# Designing a minibinder against UPF0102 protein KDB62_08500

The binder covers a helix and a neighbouring loop and strand on its target, UPF0102 protein KDB62_08500 from a Solirubrobacterales bacterium. This surface is a hydrophobic patch bordered by arginines.

Target sequence: MTDPRRRTGRSAEQICARRLSRRGWQILARNWAIRAGELDLIARAGTTLVIVEVKSTHSGLRLGPTAPALAVGPDKQRRIRRLAAAWLATHGRKLAYRDVRFDVVGIRFDHDGEVASYEHLEDAF

Starting binder, 64 residues: RFRFLVDDESLSPEERQNIIWELNILRLLNSDGDPPPSREQVKDFLPAVRAIAEELWAEWEASQ

The two are predicted to dock like this:
Amino acid sequence: MTDPRRRTGRSAEQICARRLSRRGWQILARNWAIRAGELDLIARAGTTLVIVEVKSTHSGLRLGPTAPALAVGPDKQRRIRRLAAAWLATHGRKLAYRDVRFDVVGIRFDHDGEVASYEHLEDAF
Amino acid sequence: RFRFLVDDESLSPEERQNIIWELNILRLLNSDGDPPPSREQVKDFLPAVRAIAEELWAEWEASQ
Repeated sequence: MTDPRRRTGRSAEQICARRLSRRGWQILARNWAIRAGELDLIARAGTTLVIVEVKSTHSGLRLGPTAPALAVGPDKQRRIRRLAAAWLATHGRKLAYRDVRFDVVGIRFDHDGEVASYEHLEDAF
Repeated sequence: RFRFLVDDESLSPEERQNIIWELNILRLLNSDGDPPPSREQVKDFLPAVRAIAEELWAEWEASQ
């Protein structure tokens, strides 16, 4: 069964990838997975390799609109860093960049499945 | 600070990218209270990058 957001032909990761592309970022990988885990998006912004964690929520809550929390816990930060190192070991030797950065993007969807908010926290951890 | 390793004008583009690659892997593996990568994990890295790894080990040991 697919995520309800994907029934409309879009997912949070697809929306993020499109918006980053419109900003001139090159999308290098989506949902890159190995036995140890998964990275949501890997992109290049100028001379920076950016690992993007995508978080989303739906506005089904009666408390009013809220953006998803953008914090990533220490254990997940460590896992993402190790996955990024694994990706670099297999894909990064010939790629032009100077540094690596971790961003978090939060997307809130309304009841109709439209984007109600989009937040991008650069250099989140 | 290790920026001077990648800004050396005598480096070919390939040499510069190899140093960038090695430094970023070293940084990513040296995070959040973990010990730095072992000598075995970086044995094939360039001498200048291995020297950085030794400095990280000394700092980590001093903080224990």

Nothing here comes from experiment: structures and binding effects alike are computed predictions.

The binder's second helix lays W21, I25, L28 and L29 along the target helix, while its Q17, I20, N24 and R27 meet the loop and strand. On the flanks, binder D7 pairs with target R98, and binder D34 with target R78 and R82. Each design mutates the incumbent, the best binder so far.

## V to D at position 6, I to F at position 25

If this variant were made, would it lose grip on the target? No, its predicted grip stays about the same.

Binder V6 only grazes target R98, whereas D6 forms a salt bridge with it. The ring of binder F25 rests on target A85, replacing isoleucine's contacts with L88 and A89. The mutations may each be neutral or may offset one another. Neither is kept.

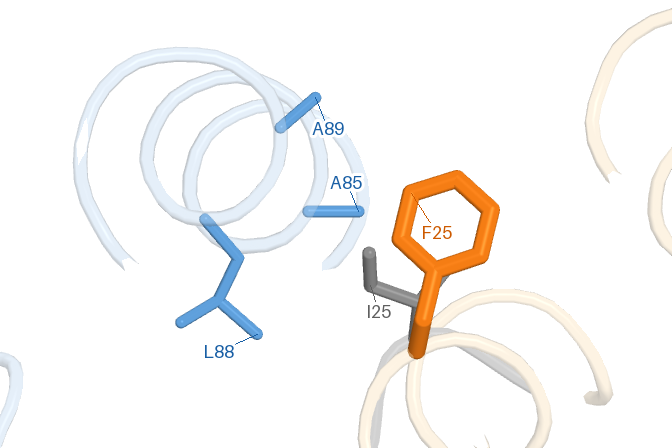
I to F at position 25, with the old side chain gray, the new one orange and target A85, L88 and A89 blue. Each close-up shows one of several predicted models, with close polar atoms joined by dashes; the discussion ignores those that don't recur across predictions.

## W to I at position 21, N to E at position 24

What do these mutations do to binding? They are predicted to impair it, so the starting design remains the incumbent.

Binder W21 covers target L88, A89, G92 and R93 and hydrogen-bonds to the L88 backbone. Binder N24 bonds to the backbone of target R98 and touches V100. The variant cannot be placed reliably, but neither new side chain normally donates a hydrogen bond, which suggests a cause.

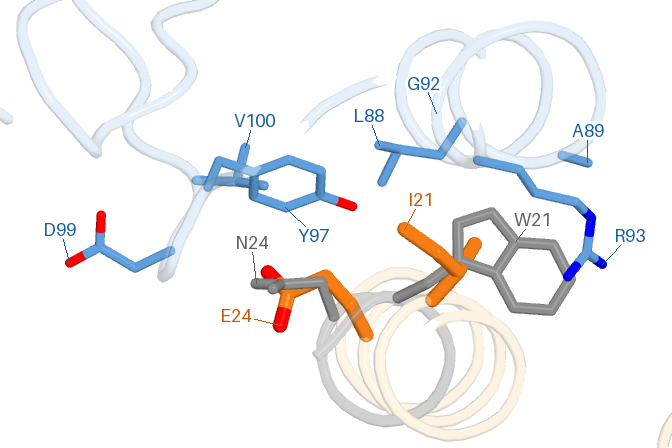
W to I at position 21 and N to E at position 24, with target residues including L88, R93 and V100.

## L to Q at position 28, D to H at position 32

Is this pair favourable or unfavourable for binding? Unfavourable, by prediction, and it is discarded.

Binder L28 sits against target A84, A85 and F102, while binder D32, in a loop, just reaches target R78. No dependable complex emerges for the variant. Putting a polar amide on a hydrophobic patch is plausibly costly, though the histidine may contribute.

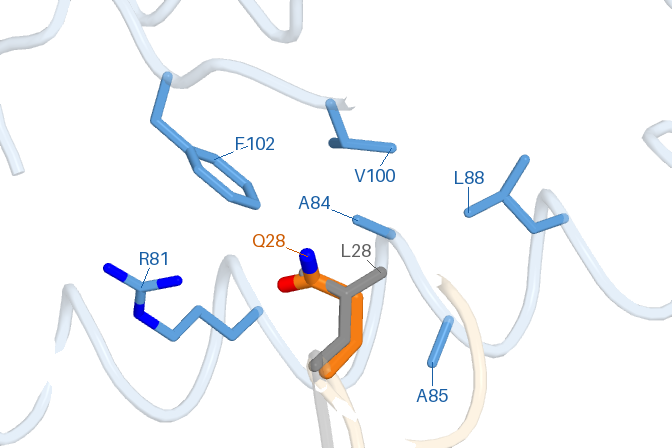
L to Q at position 28, with target residues including A84, A85 and F102.

## D to P at position 7, I to W at position 20

Is there any binding penalty from these mutations? Yes, a penalty is predicted, and the incumbent stands.

Proline cannot reproduce the salt bridge from binder D7 to target R98, and it may distort the first helix. Tryptophan may be too bulky where binder I20 fits against target Y97 and R98. With the variant's placement uncertain, both explanations are inferences.

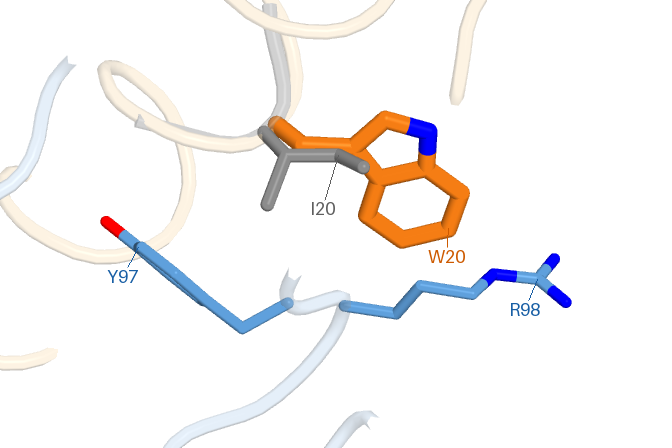
I to W at position 20, beside target Y97 and R98.

## N to D at position 18, R to K at position 27, R to A at position 39

Does this variant show enhanced affinity over the incumbent? Yes, its computed affinity is enhanced, and all three mutations carry forward.

On the second helix, binder D18 turns a glancing contact with target R93 into a salt bridge. Binder K27 lacks arginine's hydrogen bond to the target V100 backbone, and loop position 39 has no lasting contact before or after. Each mutation could matter, so the salt bridge cannot take sole credit.

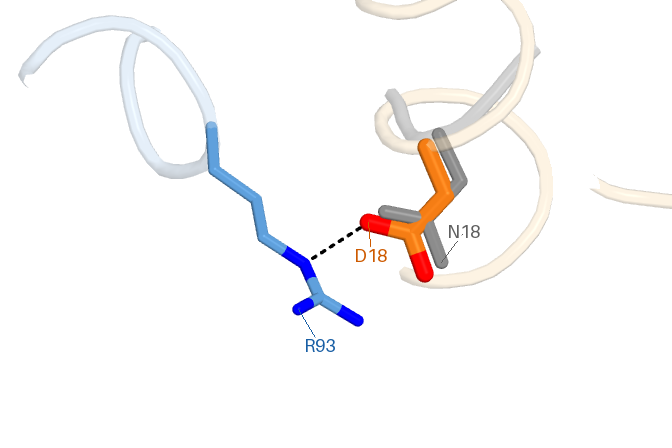
N to D at position 18, beside target R93.

## I to A at position 25, D to N at position 34

Does this pair bring about stronger binding than the incumbent's? No, predicted binding weakens greatly, and the pair is dropped.

Alanine removes most of the side chain that binder I25 presses onto target L88 and A89. Asparagine removes the charge that pairs binder D34 with target R78 and R82. Either loss could explain the result, and no trustworthy complex is available to inspect.

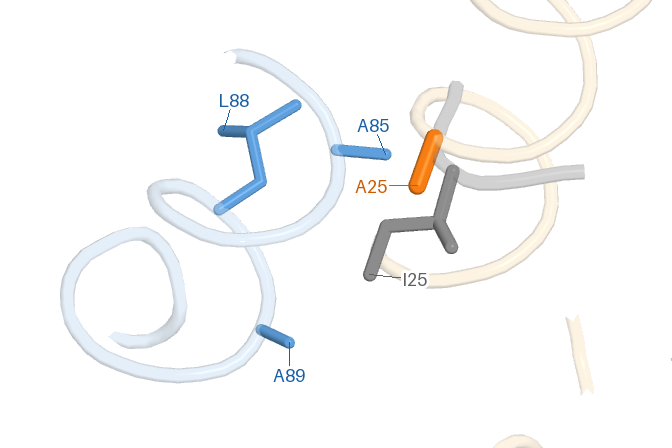
I to A at position 25, with target A85, L88 and A89.

## D to R at position 18, D to P at position 32

Would a binder with these mutations lose grip on the target? No, its grip is expected to tighten, and it becomes the incumbent.

The contacts do not readily explain this. Binder R18 replaces a salt bridge with a like charge near target R93. Binder P32 gives up aspartate's salt bridge to target R81 and most of its contact with R78. Meanwhile binder Q17 gains backbone hydrogen bonds to target R93 and K94, touches K94 and loses its bond to Y97. That shift, or a loop stiffened by proline, might compensate.

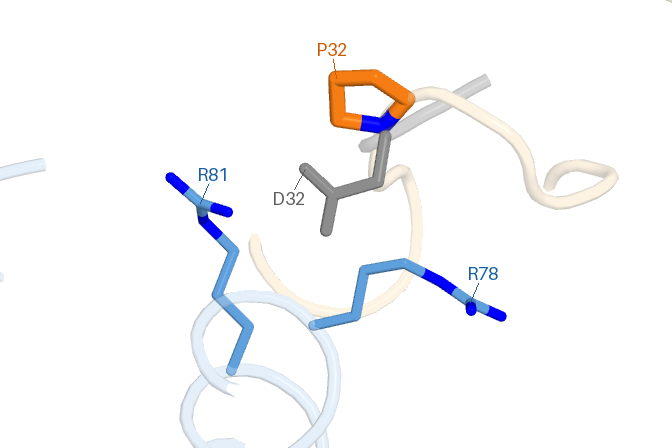
D to P at position 32, with target R78 and R81.

## L to V at position 28

What does L to V at position 28 do to binding? It enhances predicted binding, and the valine is kept.

Binder V28 retains leucine's contacts with target A84, A85 and F102, adds L88 and V100, and hydrogen-bonds through its backbone to R81. Binder N24 and K27 gain bonds to the target V100 backbone, although binder I25 loses target A89 and binder D34 loses its bridge to R82. A shorter side chain with more neighbours suggests that the helix settles closer.

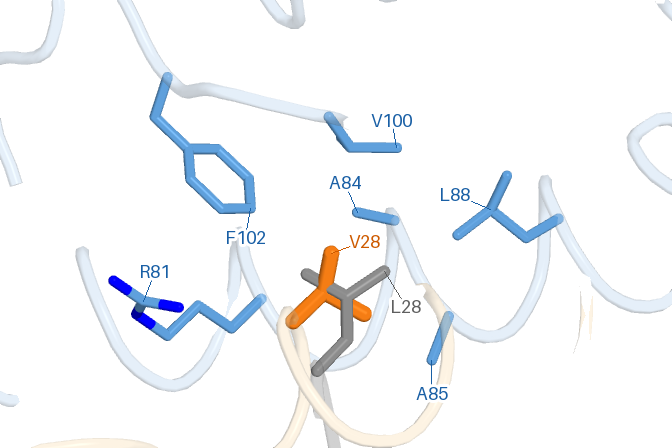
L to V at position 28, among target R81, A84, A85, L88, V100 and F102.

## Q to F at position 17, W to D at position 21, V to E at position 28

Are these mutations favourable or unfavourable for binding? They are predicted to be highly unfavourable, and none is retained.

Phenylalanine cannot make the hydrogen bond from binder Q17 to the target L95 backbone, and acids replace the hydrophobic surfaces of binder W21 and V28. Burying charge is probably expensive here, but the variant has no reliable placement and the effects cannot be separated.

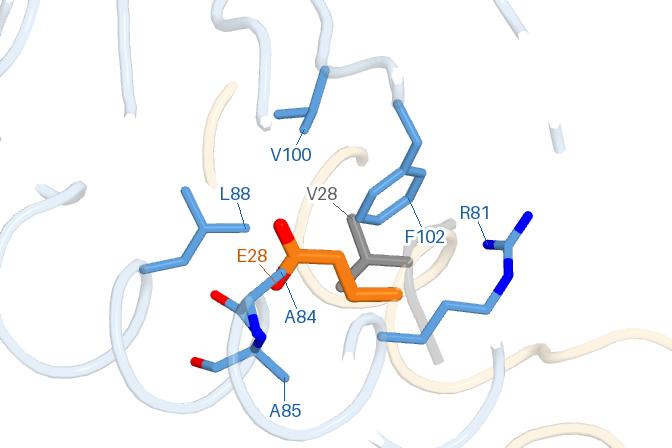
V to E at position 28, with the variant laid onto the earlier design's pose near target A84, A85, L88 and F102.

## K to G at position 27, V to L at position 28, I to V at position 52

Is there any binding penalty from this combination? Yes, there is a computed penalty, so the incumbent stays.

Binder G27 loses the bond to the target V100 backbone, and glycine tends to destabilise helices. Binder L28 gives up target R81, L88 and V100, while binder N24 loses its own bond to V100. Position 52, in the third helix, makes no stable target contact. Undoing the earlier valine mutation probably accounts for some of the penalty.

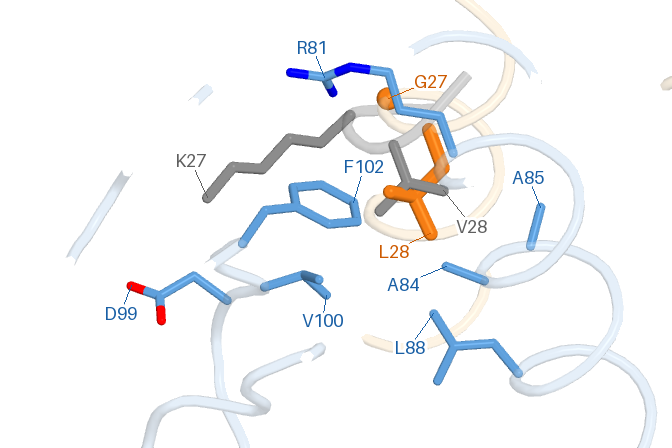
V to L at position 28 and K to G at position 27, with target residues including L88, V100 and F102.

## D to L at position 7, Q to V at position 17

Does this variant have higher affinity than the incumbent? No, its modelled affinity is diminished, and it is set aside.

Binder L7 loses the salt bridge to target R98. Binder V17 loses glutamine's hydrogen bond to the target L95 backbone and only brushes R93. Both hydrophobic replacements thus surrender a polar interaction without adding packing.

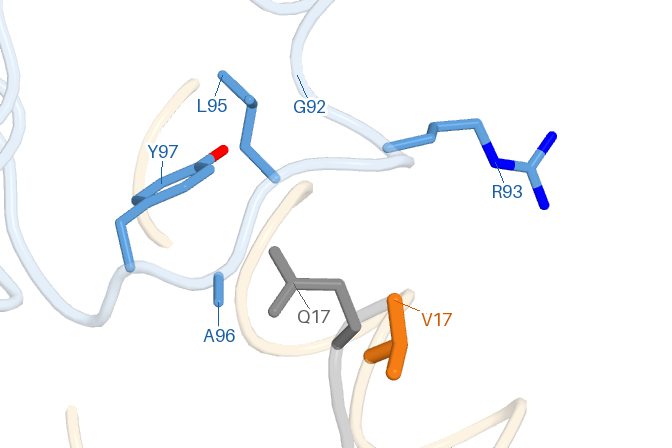
Q to V at position 17, with target residues including R93, L95 and Y97.

## D to P at position 7

Does D to P at position 7 alone bring about stronger binding? No, predicted binding weakens, so aspartate stays.

Binder P7 has no sustained contact to replace the salt bridge with target R98. Proline may also strain the helix, but the lost acid is common to every design mutated here, including the one with leucine.

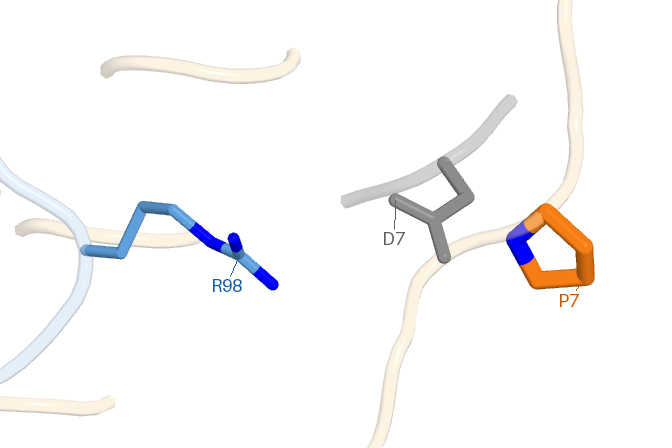
D to P at position 7, beside target R98.

## I to N at position 25

If this variant were made, would it lose grip? Yes, its predicted grip loosens sharply, and isoleucine is retained.

Binder I25 leans on target L88, whereas N25 hardly reaches A85 or L88. Binder V28 also loses target A84. A polar amide appears poorly suited to this hydrophobic face, where it would shed water with little in return.

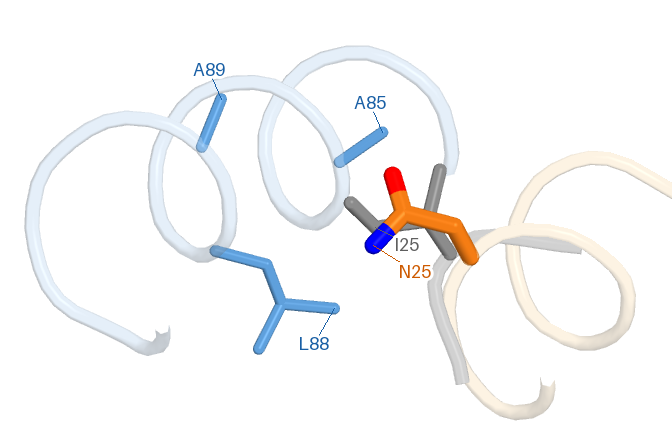
I to N at position 25, with target A85, L88 and A89.

## W to E at position 21

What does W to E at position 21 do to binding? It impairs computed binding, so tryptophan remains.

Binder E21 forms a salt bridge with target R93 but loses the ring's contacts with A89 and G92 and its hydrogen bond to the L88 backbone. An exposed charge pair seems to be worth less than tryptophan's broad surface and hydrogen-bond donor.

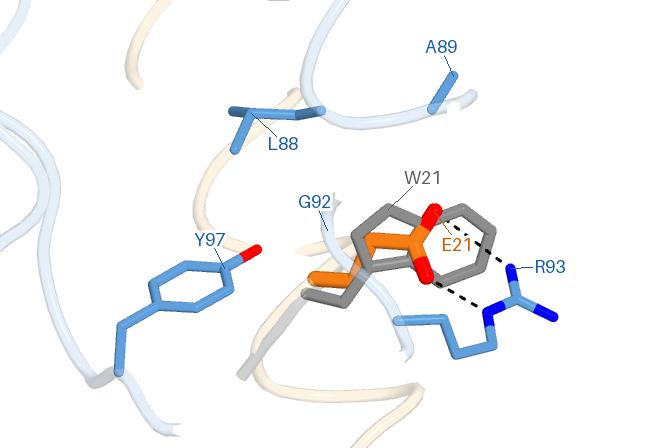
W to E at position 21, with target L88, A89, G92, R93 and Y97.

## V to Y at position 28

Is V to Y at position 28 favourable or unfavourable for binding? Strongly unfavourable, according to the prediction, and the incumbent holds.

Binder V28 nestles among target A84, A85, L88, V100 and F102. The tyrosine variant yields no convincing complex. Since even leucine fares worse than valine, the large ring probably does not fit.

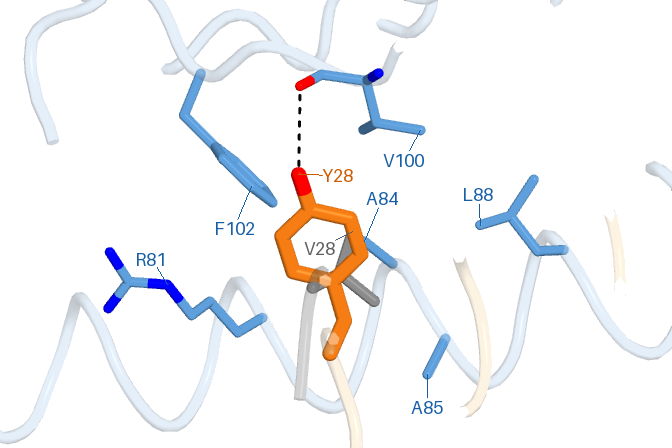
V to Y at position 28, among target R81, A84, A85, L88, V100 and F102.

## I to L at position 25

Is there any binding penalty from I to L at position 25? None is predicted, and no bonus either, so isoleucine stays.

Binder L25 keeps the contact with target L88 and adds A85, while binder L29 loses target R82. Together with the phenylalanine, alanine and asparagine designs, this suggests that hydrophobic bulk matters more here than exact shape.

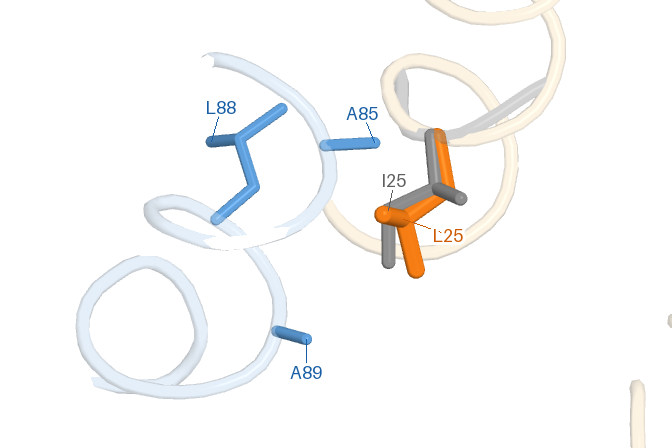
I to L at position 25, with target A85, L88 and A89.

## N to E at position 30

Does this variant show enhanced affinity over the incumbent? No, its predicted affinity is comparable, and the mutation is not adopted.

Binder loop position 30 only skims target R81 with either side chain. No salt bridge forms, so placing an acid near an arginine does not appear sufficient in itself.

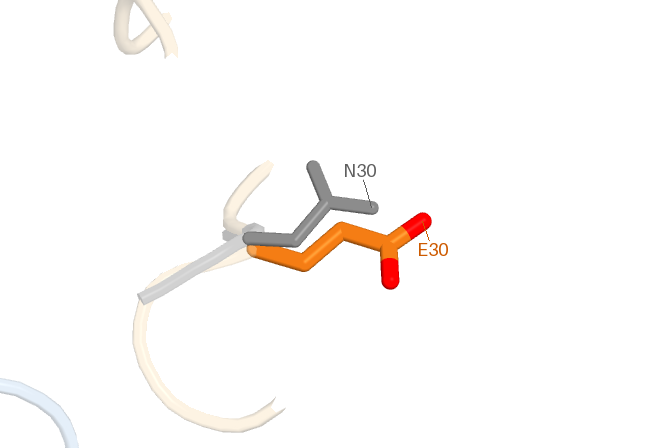
N to E at position 30, with no target residue close enough to be drawn.

## S to I at position 31

Does S to I at position 31 bring about stronger binding than the incumbent's? Yes, stronger binding is predicted, and this design takes over.

Binder S31 scarcely meets target R78 and R81, whereas I31 lies against both, plausibly along the hydrocarbon parts of their side chains. The backbone of binder P32 gains a hydrogen bond to target R78, and binder D34 recovers its salt bridge with R82.

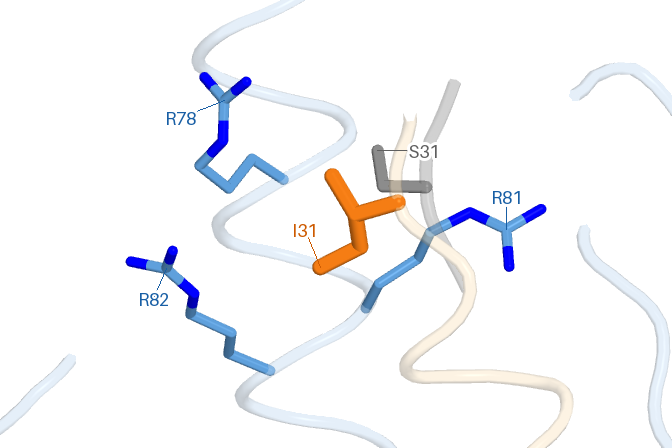
S to I at position 31, with target R78, R81 and R82.

## The resulting design

The best design overall is: RFRFLVDDESLSPEERQRIIWELNILKVLNIPGDPPPSAEQVKDFLPAVRAIAEELWAEWEASQ

It differs from the start by carrying R18, K27, V28, I31, P32 and A39. Its predicted binding is far better, and its interface is modelled with confidence.

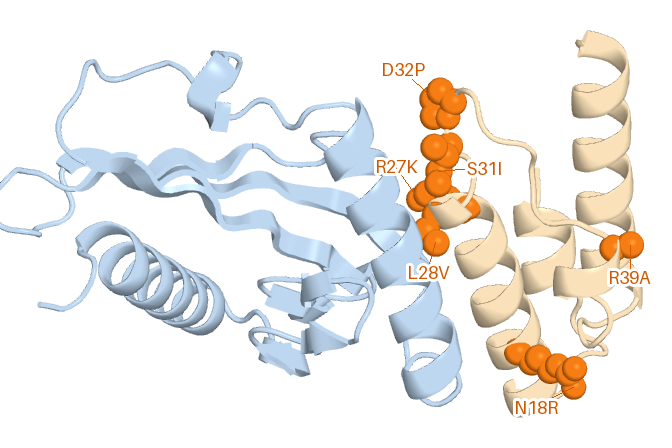
The whole final complex, with the target pale blue, the binder pale orange and side chains that differ from the start as orange spheres.

## What this target wants from a binder

The predictions favour a helix with a closely fitted hydrophobic face. That means tryptophan at binder position 21, a sizeable hydrophobic residue such as isoleucine or leucine at 25, and compact valine at 28. Alongside these, binder Q17 and N24 hydrogen-bond to the target backbone and I20 meets target Y97 and R98, although no design isolates their contributions.

At the edges, the predictions favour aspartate at binder position 7 for target R98, and isoleucine at 31 for target R78 and R81. Binder D34 pairs with target R78 and R82, but its separate value is untested. Charge matching alone is an unreliable guide, since an acid at 30 adds nothing and the best design holds R18 near target R93.

The predictions argue against polar or charged replacements at binder positions 21, 25 and 28, against extra bulk at 28, and against giving up the acid at 7.